Minibinder design against a Pedobacter response regulator

The target is a response regulator transcription factor from Pedobacter, possibly just one domain of it. Its binding site is a hydrophobic patch formed mainly by helices and loops, with a largely acidic rim. All structures and binding effects described here come from computational prediction, not laboratory measurement.

Target sequence: MKQITILEDDVDIREICTYLFSEEGYLVNGFCDITSFNKADTMPDIFLLDIMLPDGDGREVCNKLKSDPRYSKIPIVMMSAHKDRSSAMNGCPADDFIEKPFDIDNMLKRIAKLVA

Starting binder, 68 residues: SEEEKEEERREIKFETFLNLVEHLHKKLMESGDLSPEIREELEKAYDLVANGDYDKGIPLMKDILKRR

The two are predicted to dock like this:
Amino acid sequence: MKQITILEDDVDIREICTYLFSEEGYLVNGFCDITSFNKADTMPDIFLLDIMLPDGDGREVCNKLKSDPRYSKIPIVMMSAHKDRSSAMNGCPADDFIEKPFDIDNMLKRIAKLVA
Amino acid sequence: SEEEKEEERREIKFETFLNLVEHLHKKLMESGDLSPEIREELEKAYDLVANGDYDKGIPLMKDILKRR
């Protein structure tokens, strides 16, 4: 069973993503902020991280994960609002960037490709 | 402004719900699991959100997901 960790502060978007990935057969661990994400210290097959978080910048989380040998081989996908796309790509070594609102089939396909 | 950012967050959420309704309809149609009852509920949720009645549309969609 593939595992995905989702860091997204909006409860509705987090519930939608949880439903979607559960339907695809993933075990989903969702977190609303960086603090709870760090405390849980999950080891998934892929991370899905929002850039805009209440207690910081998801790009910094991405940088820390990629620099840590325990996590550096795990794919990371960043989510960002359309208006922030250009700045989202700068200074962040994520494996893919998905804009919100997202096309559901497109997102599921891109995530599946990275965990394959 | 904070008002513009809040409006953008609402717009993103509402469009995501519309995309979810369309996705669920397609998946259930393809699997043969789309009952007339579920189809009617999805159409109602879609129409409510698309017409701006978010207070009714979003909870209806969440109820549909919960029953699945």

The binder's first helix lays Ile12, Thr16, Phe17 and Leu20 across a surface that includes target Ile13, Ile16, Pro101, Phe102 and Ile104. Its third helix and tail reach target Asp12, Glu15, Tyr19 and Glu23. Each trial edits the reference, meaning the best binder so far, which is initially this design.

Trial 1 changes glutamate 8 to aspartate, isoleucine 12 to tyrosine, glutamate 15 to lysine and arginine 68 to asparagine. Relative to the reference, these edits weaken the predicted association and are dropped. Tyr12 trades target Ala81 for Ile13 and Phe102. The shorter Asp8 loses the salt bridge to target Lys83, and Asn68 only grazes target Tyr19 and Glu23, where arginine made polar bonds. Those losses may matter, but no edit is isolated.

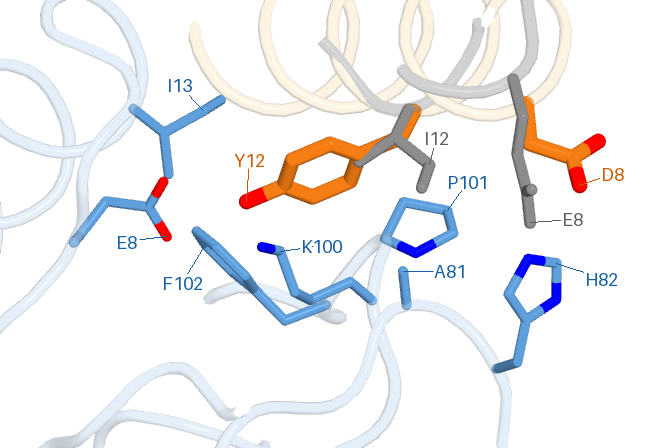
Isoleucine 12 to tyrosine and glutamate 8 to aspartate, with old side chains gray, new ones orange, and target residues including His82, Pro101 and Phe102 blue. In every panel, a dashed line is a polar contact in that particular model; the text goes by what most predictions agree on, which may be fewer bonds.

Trial 2 changes threonine 16 to isoleucine, leucine 20 to tryptophan and leucine 24 to methionine, all in the first helix. With these edits, the binder is predicted to grip about the same, so the reference stays. Binder Ile16 gains target Lys100 and Pro101 but leaves target Ile16. Trp20, despite its size, loses target Tyr19 and Ile104, while Met24 still meets that tyrosine. Gains and losses may cancel.

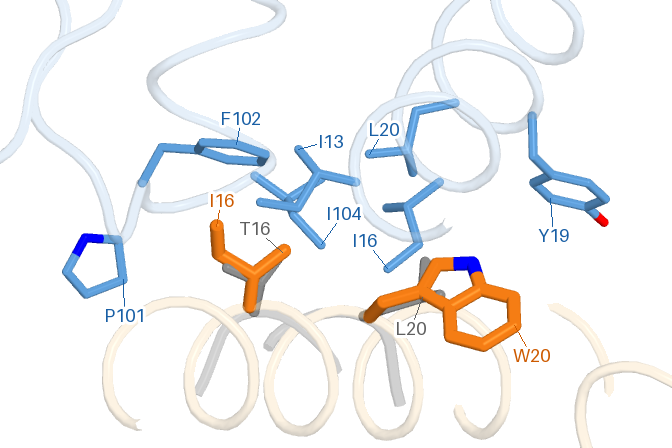
Threonine 16 to isoleucine and leucine 20 to tryptophan, near target Ile13, Ile16, Leu20 and Phe102.

Trial 3 changes threonine 16 to isoleucine, asparagine 19 to aspartate and arginine 68 to alanine. The result is predicted to be on par with the reference and is not kept. Binder Ile16 adds target Pro101. Asp19 shifts a hydrogen bond from the backbone of target Phe102 to that of Ile104, but sits near the like charge of target Asp103. Ala68 gives up the tail's links to target Tyr19 and Glu23, which seem dispensable in this combination.

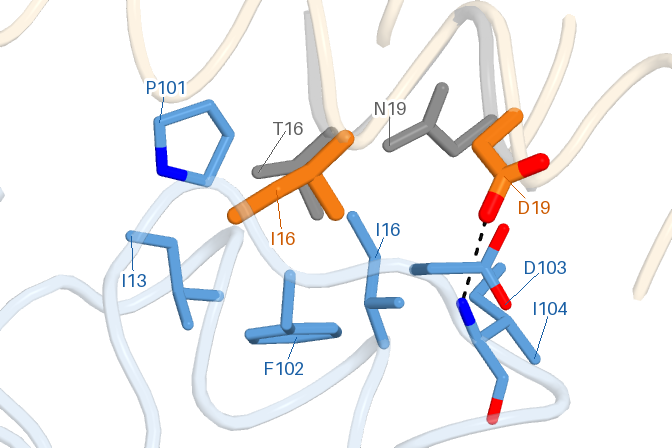
Threonine 16 to isoleucine and asparagine 19 to aspartate, beside target Pro101 through Ile104.

Trial 4 changes lysine 27 to glutamate, late in the first helix. The edit weakens the modelled association relative to the reference and is discarded. Lys27 forms a salt bridge with target Glu24, whereas Glu27 finds no stable partner. This acidic stretch of rim probably favors a positive charge opposite it.

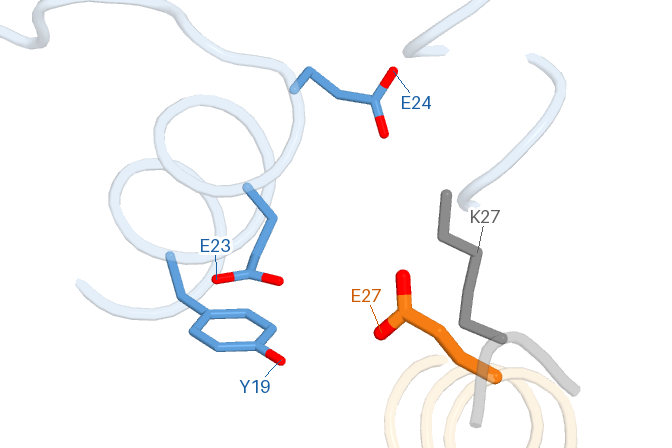
Lysine 27 to glutamate, with target Tyr19, Glu23 and Glu24.

Trial 5 changes lysine 26 to tryptophan. With it, the predicted grip is about the same, and the reference stands. The salt bridge to target Asp105 disappears, and the tryptophan makes no lasting contact. That bridge apparently contributes little, as is common for charge pairs exposed to water.

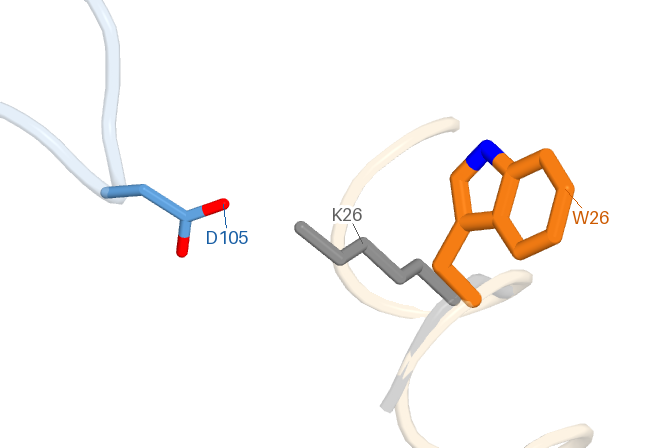
Lysine 26 to tryptophan, with target Asp105.

Trial 6 changes leucine 20 to methionine, in the middle of the interface. This is expected to be a poorer binder than the reference, so leucine stays. Met20 gains target Ile13 and Phe102 but loses Tyr19, and binder Thr16 loses target Ile16. The contacts alone do not explain the decline, though holding a more flexible side chain still may carry a cost.

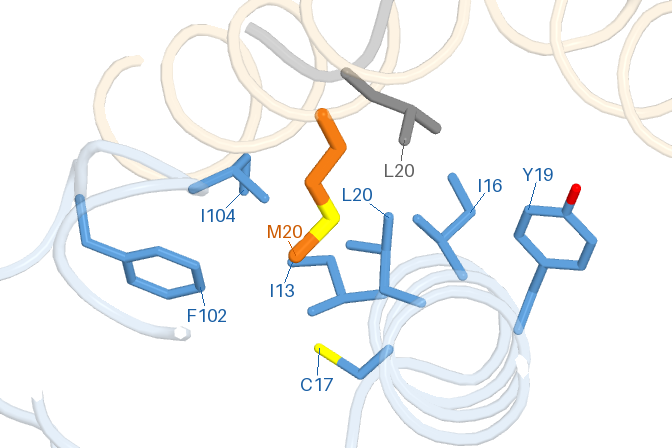
Leucine 20 to methionine, among target Ile13, Ile16, Tyr19, Leu20, Phe102 and Ile104.

Trial 7 changes glutamate 8 to leucine, lysine 13 to arginine, leucine 24 to isoleucine and arginine 68 to leucine. Relative to the reference, they greatly weaken the predicted association and are dropped. The binder cannot be placed reliably, so its new contacts are unknown. Leucines cannot reproduce the old salt bridges to target Lys83 and Glu23, but the edits facing target Asp10, Asp12 and Tyr19 could also contribute.

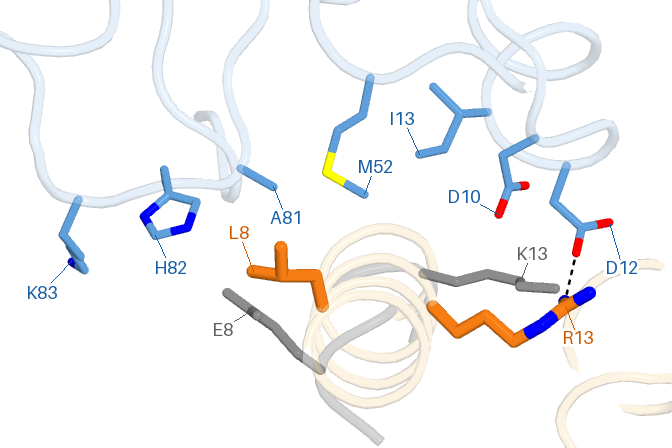
Lysine 13 to arginine and glutamate 8 to leucine, with target Asp10, Asp12 and Lys83.

Trial 8 changes threonine 16 to isoleucine, lysine 26 to arginine and leucine 65 to phenylalanine. With these, the modelled binder grips about as well as the reference, which stays. Binder Ile16 again adds target Pro101. The other edits preserve both chemistry and partners: Arg26 pairs with target Asp105, and Phe65 rests against target Tyr19.

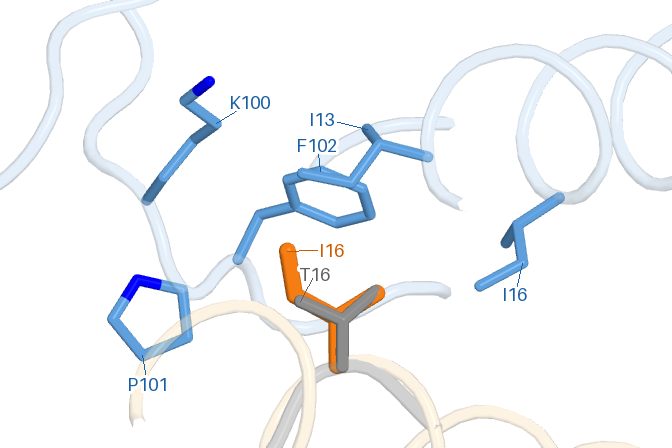
Threonine 16 to isoleucine, near target Ile13, Ile16, Pro101 and Phe102.

Trial 9 changes glutamate 2 to leucine, threonine 16 to isoleucine, histidine 23 to tyrosine and leucine 24 to methionine. The prediction is a better binder, and this design becomes the reference. His23 touched target Ile104 and hydrogen-bonded to Asp105, whereas the larger Tyr23 spreads over target Leu20, Ile104, Asp105 and Leu108. Binder Ile16 reaches target Lys100 and Pro101, Met24 stays on target Tyr19, and Leu2 has no steady contact. Binder Arg9 also gains a salt bridge to target Asp9. Broader hydrophobic coverage is a plausible cause, although no single edit can be credited.

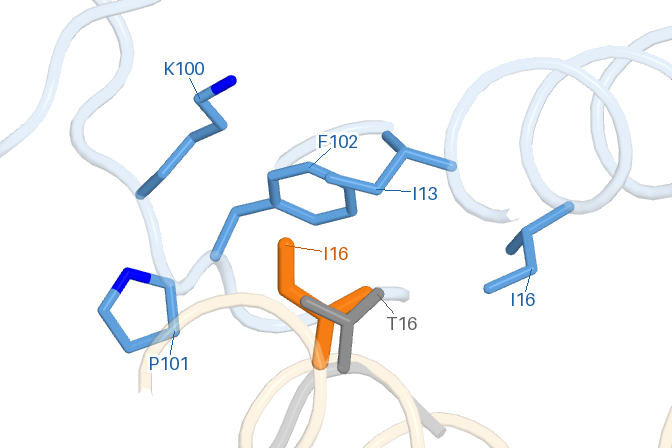
Threonine 16 to isoleucine, with target Ile13, Lys100, Pro101 and Phe102.

Trial 10 changes arginine 9 to asparagine, isoleucine 16 to leucine, tyrosine 23 to arginine and leucine 65 to tyrosine. Relative to the new reference, they sharply weaken the computed association and are discarded. Arg23 forms salt bridges with target Glu24 and Asp105 but leaves target Leu20 and Leu108. Asn9 loses target Asp9, Leu16 loses target Lys100, and Tyr65 remains on target Tyr19. Binder Asn19 and Lys26 also lose their polar bonds. The new charge pairs apparently cannot offset the combined losses.

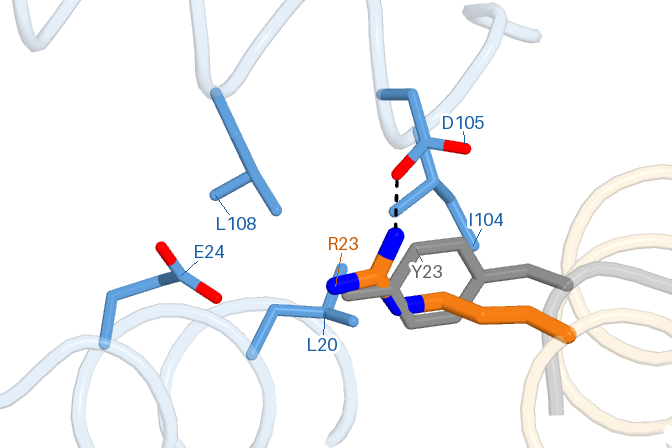
Tyrosine 23 to arginine, with target Leu20, Glu24, Ile104, Asp105 and Leu108.

Trial 11 changes glutamate 4 to proline, asparagine 19 to aspartate and serine 31 to glutamine. With these edits, the binder is expected to grip about the same, and none is kept. Position 4 stays clear of the target, and Gln31 adds a hydrogen bond to target Glu23. Asp19 again switches from the backbone of target Phe102 to that of Ile104, close to target Asp103.

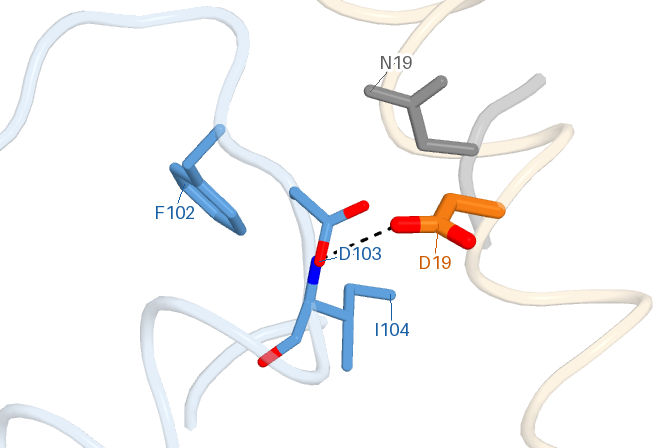
Asparagine 19 to aspartate, beside target Phe102, Asp103 and Ile104.

Trial 12 changes only asparagine 19 to aspartate. Predicted binding is on par with the reference, so asparagine stays. The same exchange of backbone partners appears, which fits the chemistry: asparagine can donate a hydrogen bond, while charged aspartate can only accept one. One bond seems to substitute for the other, even with target Asp103 nearby.

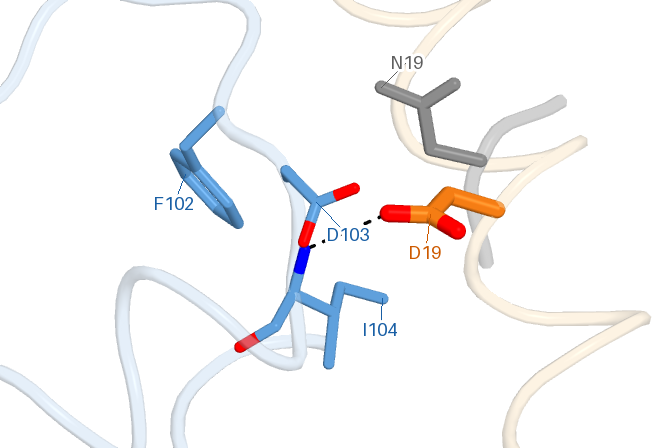
Asparagine 19 to aspartate, with target Phe102 through Ile104.

Trial 13 changes glutamate 3 to arginine. Relative to the reference, the edit leaves the predicted association essentially unaltered and is not adopted. Neither side chain engages the target from this early part of the first helix, which probably explains why reversing the charge matters little.

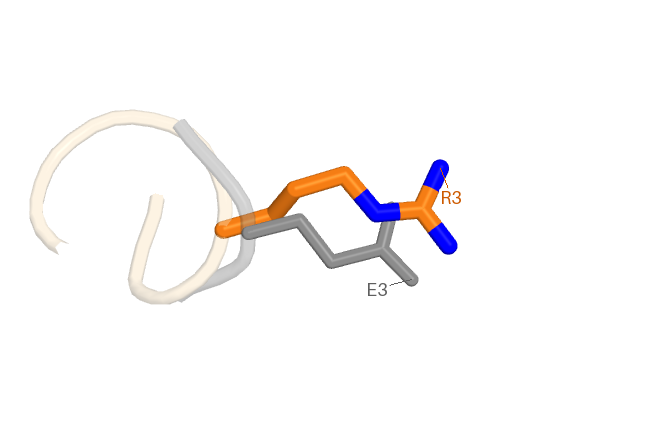
Glutamate 3 to arginine, with no target residue close enough to draw.

Trial 14 changes leucine 65 to isoleucine in the third helix. With it, the modelled grip is about the same, and the reference holds. Both isomers lean on target Tyr19, suggesting that this contact is not particular about branching. Binder Leu20 picks up contacts with target Tyr19, Leu20 and Ile104 without evident benefit.

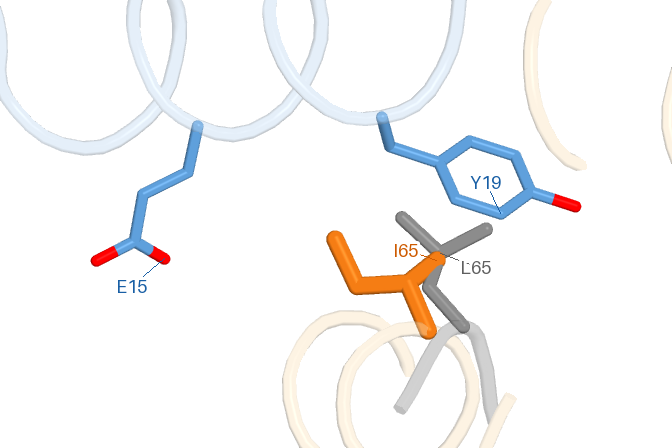
Leucine 65 to isoleucine, near target Glu15 and Tyr19.

Trial 15 changes lysine 62 to tyrosine, also in the third helix. The prediction is a poorer binder than the reference, and lysine stays. Lys62 forms salt bridges with target Asp12 and Glu15, whereas the neutral ring merely brushes the latter. Binder Arg9 also loses its bridge to target Asp9. A positive charge between these target acids appears valuable.

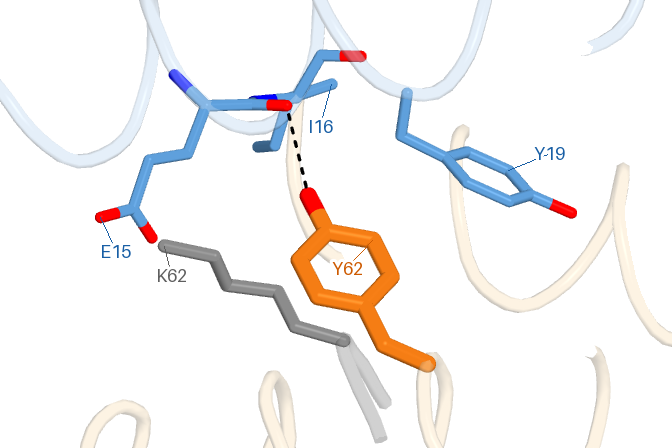
Lysine 62 to tyrosine, with the old binder overlaid on the new pose, near target Glu15, Ile16 and Tyr19.

Trial 16 changes arginine 9 to histidine, glutamate 15 to lysine and phenylalanine 17 to valine. Relative to the reference, they strengthen the predicted association, and all are carried forward. Their own contacts do not explain this: His9 loses the bridge to target Asp9, Lys15 touches target Pro101 as glutamate did, and Val17 only skims target Asp12 and Ile16, where phenylalanine rested. However, binder Leu20 now reaches target Ile13, Cys17 and Ile104. Removing the ring may let the helix settle, and lysine may suit the acidic target, but neither effect is isolated.

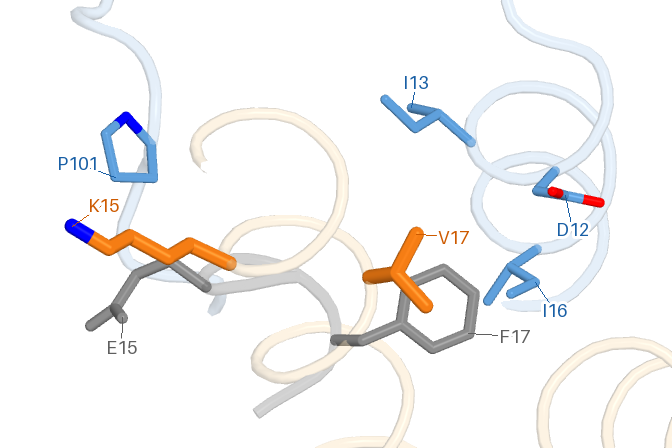
Phenylalanine 17 to valine and glutamate 15 to lysine, with target Asp12, Ile13, Ile16 and Pro101.

Trial 17 changes asparagine 19 to leucine, lysine 27 to glutamate and leucine 65 to threonine. With these, the binder is predicted to grip far worse, and the reference stands. Leu19 cannot hydrogen-bond to the backbone of target Phe102. Glu27 loses the bridge to target Glu24 and lies near the like charge of target Asp105, while Thr65 still touches target Tyr19. The charge reversal was unfavorable alone, and losing the backbone bond may compound it.

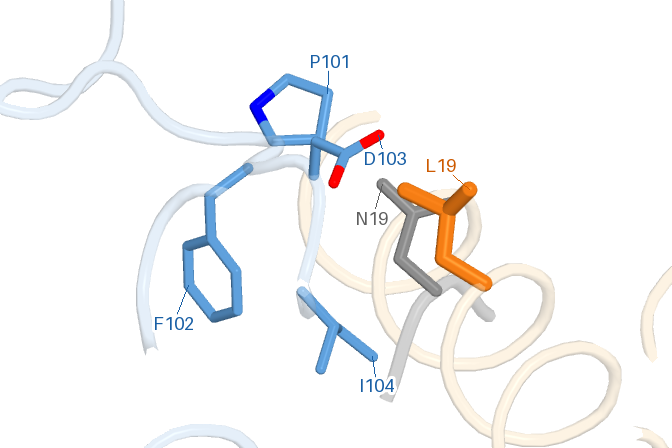
Asparagine 19 to leucine, beside target Pro101 through Ile104.

Trial 18 changes valine 17 to leucine. This is expected to be a better binder than the reference, and it is kept. Leu17 sits against target Asp12 and Ile13, which valine scarcely reached, and binder Ile58 now meets target Ile16. The longer side chain probably fills the space better, outweighing the lost salt bridge between binder Lys13 and target Asp12.

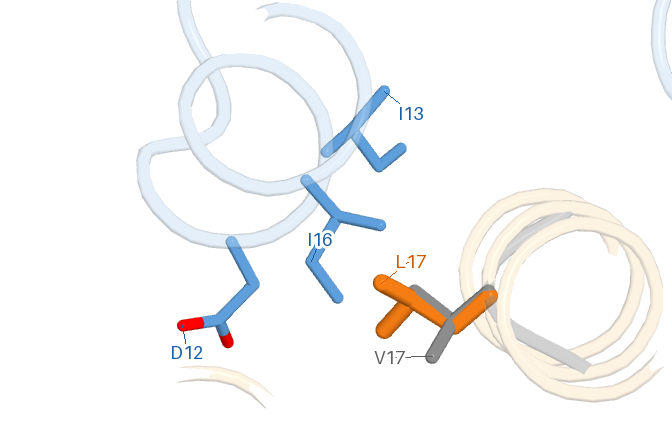
Valine 17 to leucine, with target Asp12, Ile13 and Ile16.

The design from trial 18 is the best overall, with a confidently modelled interface and far better predicted binding than the start. It carries Leu2, His9, Lys15, Ile16, Leu17, Tyr23 and Met24.

Final binder: SLEEKEEEHREIKFKILLNLVEYMHKKLMESGDLSPEIREELEKAYDLVANGDYDKGIPLMKDILKRR

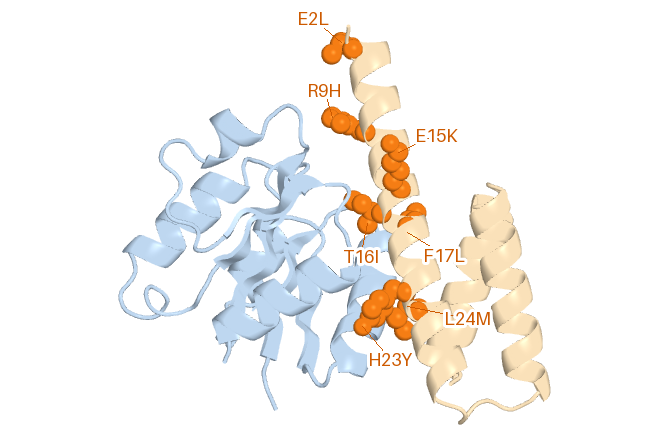
The final complex, with the target pale blue, the binder pale orange and side chains that differ from the start as orange spheres.

The predictions favor a helix with a hydrophobic face. Binder Ile12 and Ile16 cover the target's Lys100 to Phe102 segment, binder Leu17 and Leu20 gather around target Ile13, and binder Tyr23 spans target Leu20, Ile104 and Leu108. Single edits support leucine over valine at position 17 and over methionine at position 20, while the choices at 16 and 23 are supported only in combination. Binder position 19 appears to suit a small polar side chain, asparagine or aspartate, that can bond to the target's backbone.

At the rim, the predictions favor positive charges at binder positions 27 and 62, the first facing target Glu24 and the second target Asp12 and Glu15. Binder positions 3, 26 and 65 tolerate the single edits tried. The changes to avoid are an acid at 27, a neutral ring at 62 and, less certainly, combinations that remove several polar links at once or trade the ring at 23 for a charge.